Designing a minibinder against a Mycolicibacterium acyltransferase

The target was an acyltransferase from Mycolicibacterium, or possibly one domain of it. The site lay toward its C-terminal end, where short strands and loops presented a hydrophobic patch bordered by charged side chains.

Target sequence: MRWILMRVRVKDMQAPPFWIGQGFQLHVGPNAKLRGCNHLFIDRYNDWRIEGELIVGDNVRFAPKATLSVHSKVVLGDNSQFAECVSIHDNTHLGAENDVPFHFRPRDAAPIIVGQNVWVGAKATILMGVTIGDNVVVAANAVVTKDIPPGVIVGGVPARIIGKTVKEADPTAG

Starting binder, 63 residues: MSKKEEQKEESEEILKNALEWFKKKGGTKEEFLKKAEEPDSIYQILLNEIGMTAKEFVEKYWK

Backbone model:
Amino acid sequence: MRWILMRVRVKDMQAPPFWIGQGFQLHVGPNAKLRGCNHLFIDRYNDWRIEGELIVGDNVRFAPKATLSVHSKVVLGDNSQFAECVSIHDNTHLGAENDVPFHFRPRDAAPIIVGQNVWVGAKATILMGVTIGDNVVVAANAVVTKDIPPGVIVGGVPARIIGKTVKEADPTAG
Amino acid sequence: MSKKEEQKEESEEILKNALEWFKKKGGTKEEFLKKAEEPDSIYQILLNEIGMTAKEFVEKYWK
Repeated sequence: MRWILMRVRVKDMQAPPFWIGQGFQLHVGPNAKLRGCNHLFIDRYNDWRIEGELIVGDNVRFAPKATLSVHSKVVLGDNSQFAECVSIHDNTHLGAENDVPFHFRPRDAAPIIVGQNVWVGAKATILMGVTIGDNVVVAANAVVTKDIPPGVIVGGVPARIIGKTVKEADPTAG
Repeated sequence: MSKKEEQKEESEEILKNALEWFKKKGGTKEEFLKKAEEPDSIYQILLNEIGMTAKEFVEKYWK
């Protein structure tokens, strides 16, 4: 059942997901586009709402209970992993209309771009308009609100650099 | 070398790597400057630790 349902929902993808876990909930809007997925692993209880464009690179993994909300564009680079309960939202209800309840306001959206070989820790949140460079680690529980340069470890709320992931001079350094 | 000097060197290395990554992705000098000059950005934090403005950094390292 899961495989057959997923094939119907992702007909615009080059290849079907390699694995789809139990309880995957997928909403695909009338104008949505899902592109470029080889060896995609989606673990159990993921919840994805795709109204815009989602581009997923090769060998991308989602641990259980990740939430994805795409109204503009989300790009996830090759070999990137998203731990349990990660939230990726390229949109918000922050419209400028005073005296209008938030749920009635238009959605603002801005693209999220996640580079290659990125590891997003459990319960981290990535907000709209953020570009994350290659070889980044996002620590658990971090909230990413600004662009992150490549080759760093970030953590906290809002996320800040706490280390590096890439060393050029000494590959064996501990 | 002091901890402060190590942090400055590390920040400079991170930002130089970011500059080269940006060029590799097809970005222009002006686009990198705009990103690096954004208030409260991680790029501004790195520049402050280095002790340079975005313009000084780009002038020195954008080749």

All structures and binding effects here were computed, and none was measured. Residues numbered above 100 belong to the target, and the rest to the binder.

In the starting model, the binder's first helix laid Ile14 against Pro149, Val152, Ile161 and Lys164, while Trp21 covered Gly133, Asp134 and Pro150 and hydrogen-bonded to Asp134. From the third helix, Ile42, Tyr43 and Leu46 shared the patch formed by Ile148, Pro149 and Ile161. Salt bridges joined Glu13 to Lys164, Lys25 to Asp134 and Lys35 to Asp147. Each design was compared with the parent sequence, the best up to that point.

The first design changed Ala18 to Ile and Ile42 to Met, and predicted affinity fell sharply. Ala18, in the first helix, had grazed Pro149 and Pro150, while Ile42 had rested on Ile148, Pro149 and Ile161. The variant could not be placed reliably on the target. A branched side chain at 18 may have lacked room, though either replacement could have been responsible.

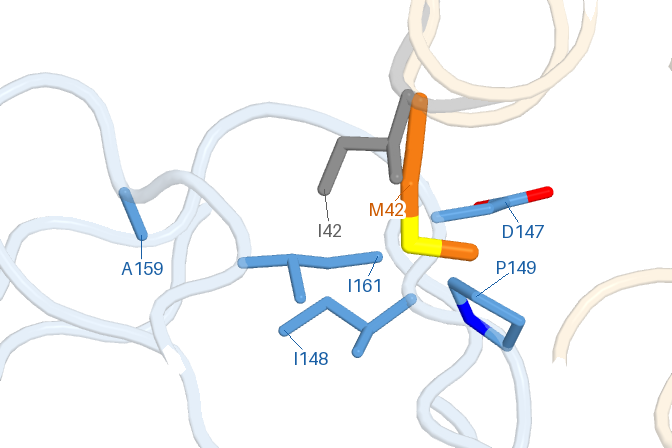
Ile42 to Met, overlaid on the parent pose near Ile148, Pro149 and Ile161, with the old side chain gray, the new one orange and target residues blue. In every panel, a dashed line is a polar contact in that particular model; the text goes by what most predictions agree on, which may be fewer bonds.

Glu13 to Asp with Lys35 to His was predicted to impair binding severely. Both original residues had formed salt bridges, Glu13 with Lys164 and Lys35, from the second helix, with Asp147. Aspartate has a shorter reach and histidine is mostly uncharged, so both pairings may have suffered, but no dependable complex emerged to show it.

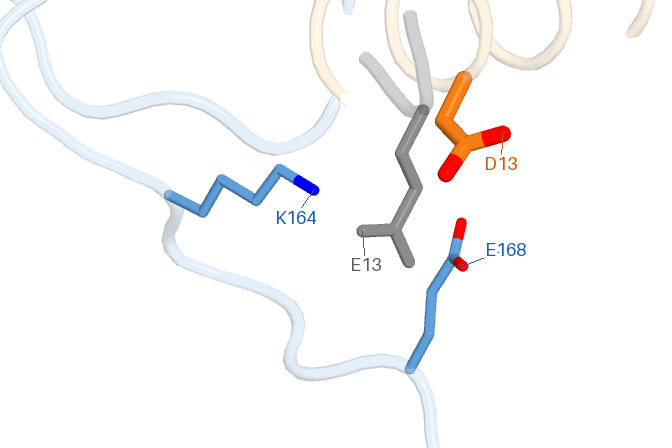
Glu13 to Asp, with target Lys164 and Glu168.

Pairing Ile42 to Met with Leu46 to Trp lowered predicted affinity greatly. These third-helix neighbors had both leaned on Ile161, and the new binding mode was uncertain. Both replacements were hydrophobic, so shape was the likelier problem, perhaps the bulk of the indole ring.

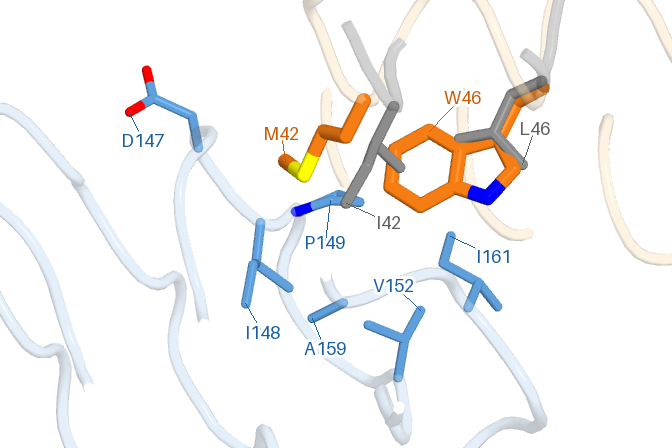
Ile42 to Met and Leu46 to Trp, overlaid on the parent pose near Pro149, Val152 and Ile161.

With Ala18 to Trp and Trp21 to Met, predicted affinity dropped steeply. No credible arrangement was found. Methionine could supply neither the flat face nor the ring NH that suited Trp21 to the surface at Gly133 and Asp134, and a tryptophan at 18 may have crowded the two prolines.

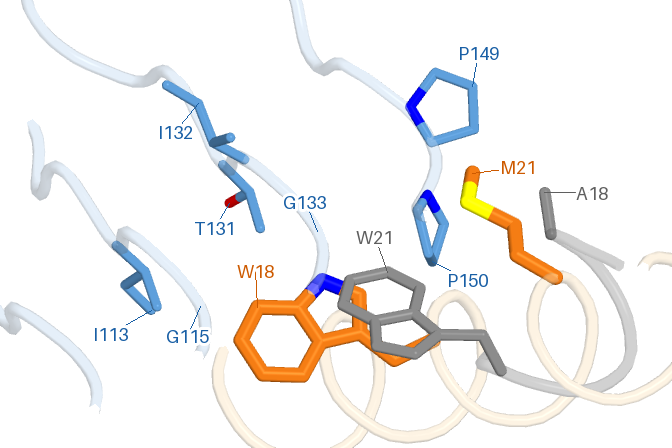
Trp21 to Met and Ala18 to Trp, with target Gly133, Pro149 and Pro150.

Lys25 to Arg together with Ile42 to Leu was predicted to improve binding. Leu42 kept the contacts with Ile148, Pro149 and Ile161 and added Arg160. Arg25 only brushed Ile113 and Asp134, giving up the lysine's salt bridge, and Ile14 lost touch with Ile161. The wider reach of leucine was a plausible source of the gain, although it was not tested alone. This design became the parent sequence.

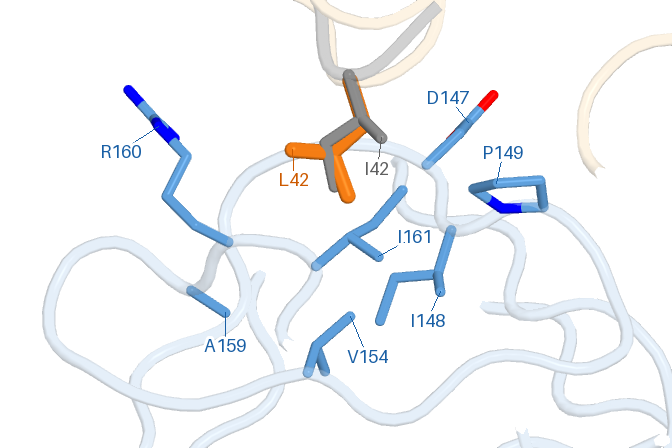
Ile42 to Leu, with target Ile148, Pro149, Arg160 and Ile161.

Next came Glu10 to Leu and Phe22 to Ile, for which predicted affinity fell a long way. Both lay in the first helix, where Glu10 had rested against Lys164 and Phe22 had made no consistent target contact. The complex was too uncertain to interpret, though removing an acid beside a lysine could have been costly.

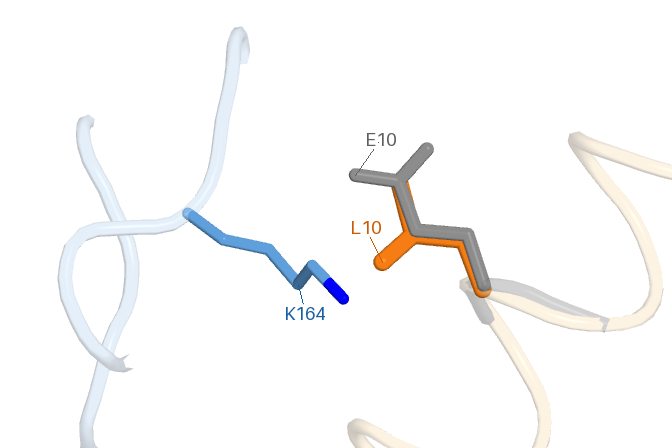
Glu10 to Leu, overlaid on the parent pose beside Lys164.

Changing Ile14 to Val and Arg25 to Tyr was predicted to impair binding heavily. Ile14 had fitted among Pro149, Val152 and Lys164, whereas Arg25 had been peripheral. Valine, one carbon smaller, may have filled that space poorly, but the model gave no trustworthy placement.

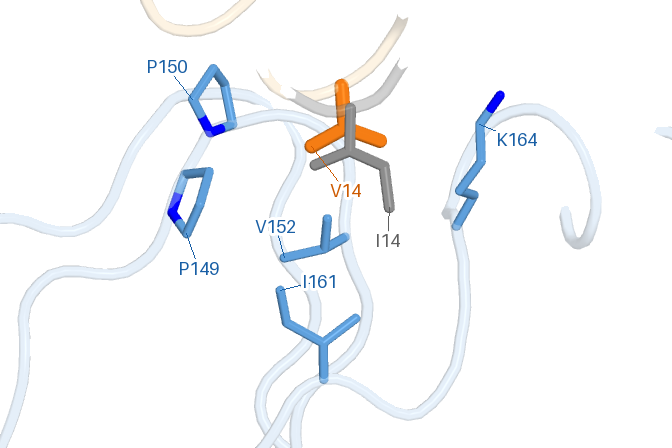
Ile14 to Val, with target Pro149, Val152 and Lys164.

In the loop before the third helix, Glu38 to Ala with Ser41 to Leu brought a large fall in predicted affinity. Glu38 had sat near the like charge of Asp147, and Ser41 had no lasting target contact, so the old contacts did not explain the loss. The variant's position was unresolved, and a disturbed loop shape was one possibility.

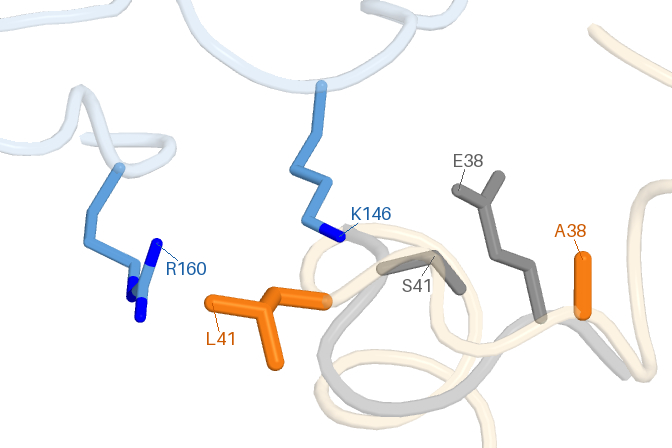
Ser41 to Leu and Glu38 to Ala, overlaid on the parent pose near Lys146 and Arg160.

Asp40 to Ala combined with Leu42 to Arg also made predicted affinity fall markedly. Asp40, in the loop, had lightly touched Lys146, and Leu42 had lain on the hydrophobic patch. No reliable complex formed in the model. Removing an acid and adding a long cation near Lys146 and Arg160 may have been electrostatically unfavorable.

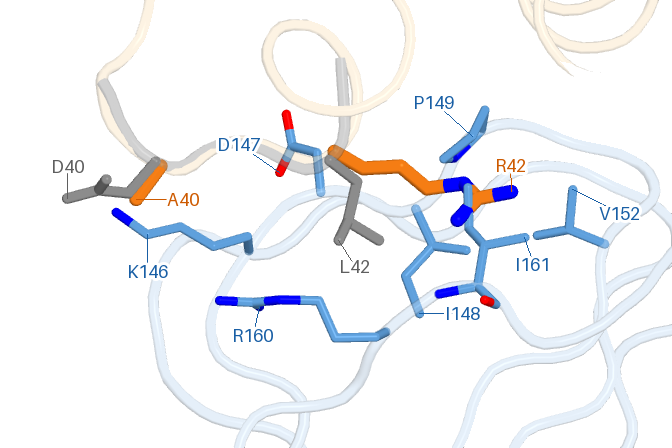
Leu42 to Arg and Asp40 to Ala, overlaid on the parent pose near Lys146, Arg160 and Ile161.

Glu13 to Lys and Lys35 to Ser were together predicted to impair binding. The first put a positive charge where Glu13 had paired with Lys164, and the second removed the partner of Asp147. Either could have accounted for the decline, and the docking was too doubtful to separate them.

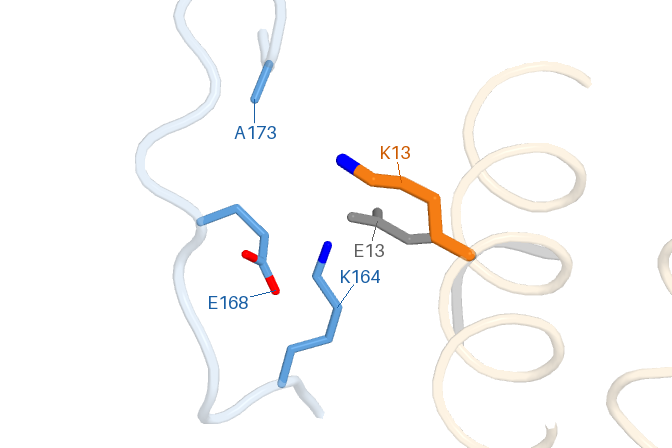
Glu13 to Lys, with target Lys164 and Glu168.

With Phe22 to Ile and Leu42 to Asn, predicted affinity rose greatly. Asn42 gave up the contacts with Ile148, Pro149 and Arg160, stayed against Ile161, and hydrogen-bonded to the backbone of Asp147. The backbone of Pro39 gained a hydrogen bond to Lys146. A short amide seemed to suit this spot, where target backbone was available beside the hydrophobic patch. Ile22 had no steady target contact but could have acted through the binder's fold. Its presence here also cast suspicion on Leu10 in the earlier pairing. Both replacements were carried into the new parent sequence.

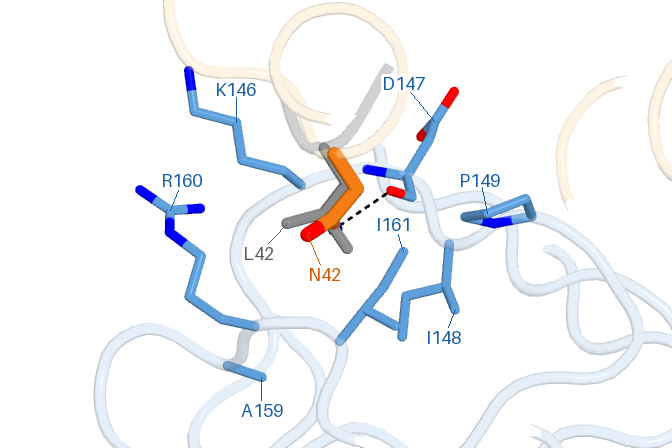
Leu42 to Asn, with target Lys146, Asp147 and Ile161.

From this parent, Glu10 to Gln with Glu13 to Tyr lowered predicted affinity. Gln10 still lay against Lys164, but Tyr13 traded the salt bridge for contacts with Lys167 and Glu168. Glu38, which paired with Lys146 in this parent, lost that bridge and sat near Asp147. Neutralizing both acids beside Lys164 may have cost more than the ring recovered.

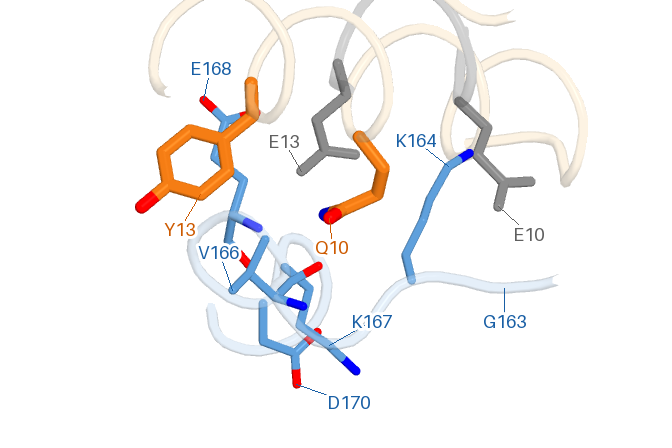
Glu13 to Tyr and Glu10 to Gln, with target Lys164, Lys167 and Glu168.

Glu38 to Gln plus Asn42 to Tyr was predicted to impair binding badly, and the binder had no well-defined placement. Glutamine lacked the charge for the Lys146 bridge, and tyrosine was probably too long to reproduce the asparagine's bond to the Asp147 backbone.

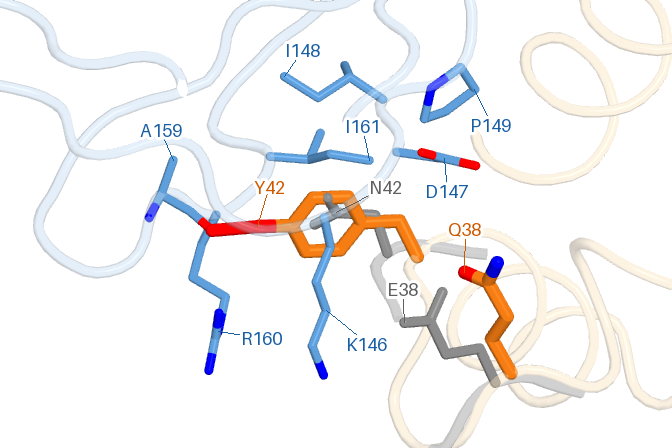
Asn42 to Tyr and Glu38 to Gln, with target Lys146, Asp147 and Ile161.

Predicted affinity fell steeply for Glu38 to Ile with Leu46 to His. Ile38 merely skimmed Lys146 in place of the salt bridge. His46 still met Ile161, though a polar ring was presumably a poorer match for it than leucine. Asn42 gained contact with Pro149, while Ala18 came away from Pro150.

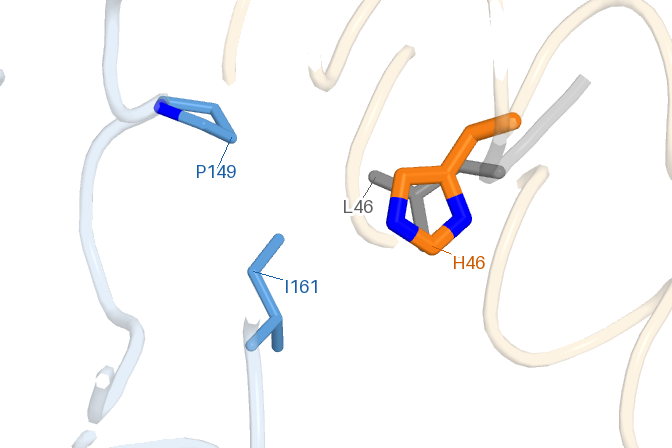
Leu46 to His, with target Pro149 and Ile161.

Ile14 to Leu with Asp40 to Ala produced a large drop in predicted affinity. Leu14 kept Val152 and Lys164 but lost Pro149, suggesting that the branching of isoleucine mattered. Ala40 only grazed Lys146 and Arg160, without the backbone hydrogen bond that Asp40 had made to Arg160. The Glu13 salt bridge also disappeared, and a new bond from Asn42 to the Ile161 backbone did not compensate.

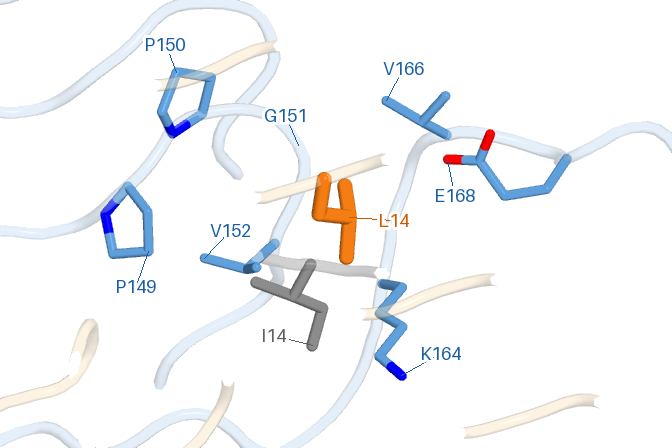
Ile14 to Leu, with target Pro149, Val152 and Lys164.

Lys16 to Tyr with Tyr43 to Met was predicted to impair binding. Position 16, in the first helix, made no steady target contact either way. Tyr43 had covered Asp147 and Pro149, and Met43 held neither, which pointed to the value of an aromatic ring against proline. Ala18 moved from Pro150 to Pro149, and Pro39 lost its bond to Lys146.

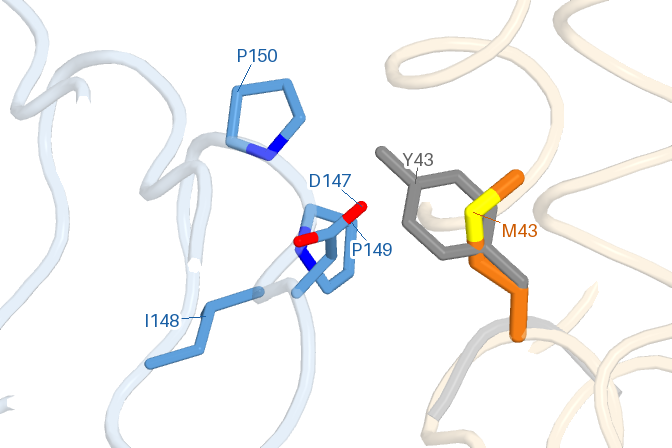
Tyr43 to Met, with target Asp147 and Pro149.

Glu13 to Leu with Ile45 to Val left predicted affinity about unchanged, and the parent sequence was kept. Leu13 touched Glu168 instead of bridging to Lys164, and Val45, in the third helix, lost the isoleucine's contact with Arg160. Glu38 exchanged its Lys146 bridge for a hydrogen bond to the Asp147 backbone, close to that residue's like charge. These edge contacts therefore appeared dispensable or replaceable.

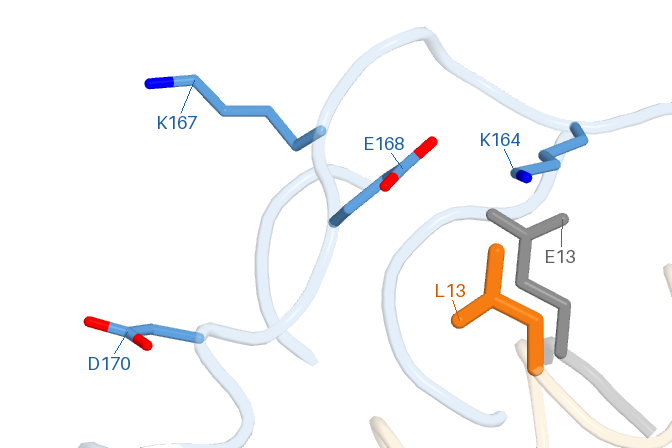
Glu13 to Leu, with target Lys164 and Glu168.

When Ala18 to His accompanied Ile45 to Val, predicted affinity fell sharply. His18 still touched Pro150, but the binder shifted. Ile14 slid from Pro149 and Val152 to Pro150, Val45 met Ile161 rather than Arg160, and the Glu13 bridge broke. Trp21 newly reached Ile113, and Lys35 the Gly129 backbone. Since Val45 had been tolerated in the preceding design, the larger residue at 18 was the likelier cause.

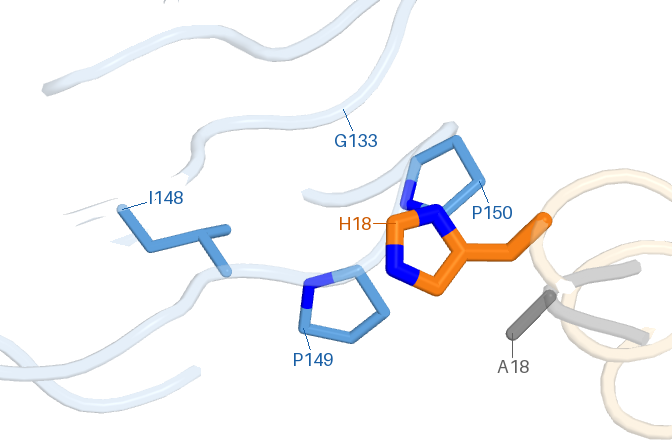
Ala18 to His, with target Pro149 and Pro150.

Glu13 to Tyr with Trp21 to Tyr was predicted to impair binding greatly. Tyr13 touched Glu168 and made no bridge to Lys164. Tyr21 still covered Gly133, Asp134 and Pro150, but lost the tryptophan's contact with Thr131 and its hydrogen bond to Asp134. Tyr13 had earlier been part of a milder decline, which suggested, without isolating it, a cost for losing the indole.

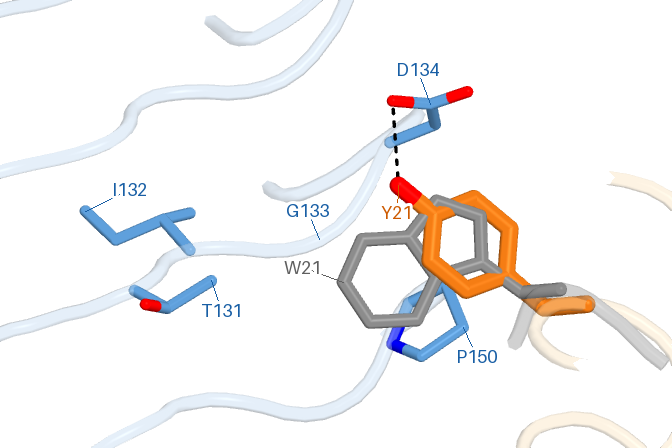
Trp21 to Tyr, with target Thr131, Gly133, Asp134 and Pro150.

The best design overall carried Phe22 to Ile, Lys25 to Arg and Ile42 to Asn, the last by way of leucine. Its interface was modelled with confidence, and its predicted affinity was far above that of the start.

Final sequence: MSKKEEQKEESEEILKNALEWIKKRGGTKEEFLKKAEEPDSNYQILLNEIGMTAKEFVEKYWK

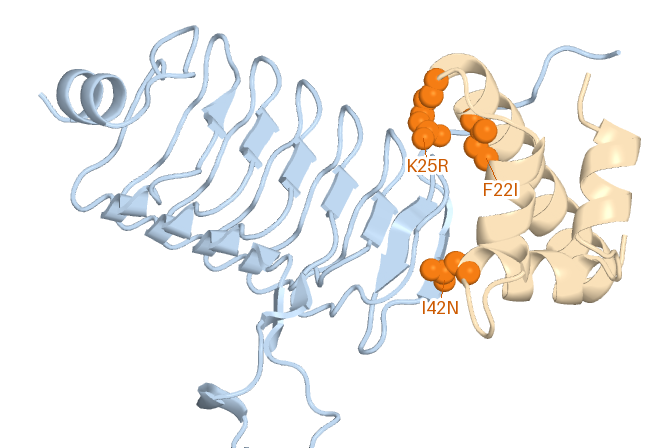
The final complex, with the target pale blue, the binder pale orange and side chains that differ from the start as orange spheres.

Every design changed two residues, so preferences at single positions remained inferences. The predictions favored a snug cover around the target's Pro149 and Pro150: isoleucine at 14 reaching Val152, a small alanine at 18, tryptophan at 21 bonding to Asp134, and an aromatic tyrosine at 43. Beside Ile161 they favored an aliphatic leucine at 46 and, alongside Ile22, a short asparagine at 42 able to bond to the Asp147 backbone. At the rim they favored acids at 10, 38 and 40, near Lys164, Lys146 and Arg160, and lysine at 35 opposite Asp147, while positions 13 and 45 allowed some latitude. They disfavored added bulk at 18, long or bulky side chains at 42, large or polar rings at 46, and reshaping Ile14 or Trp21.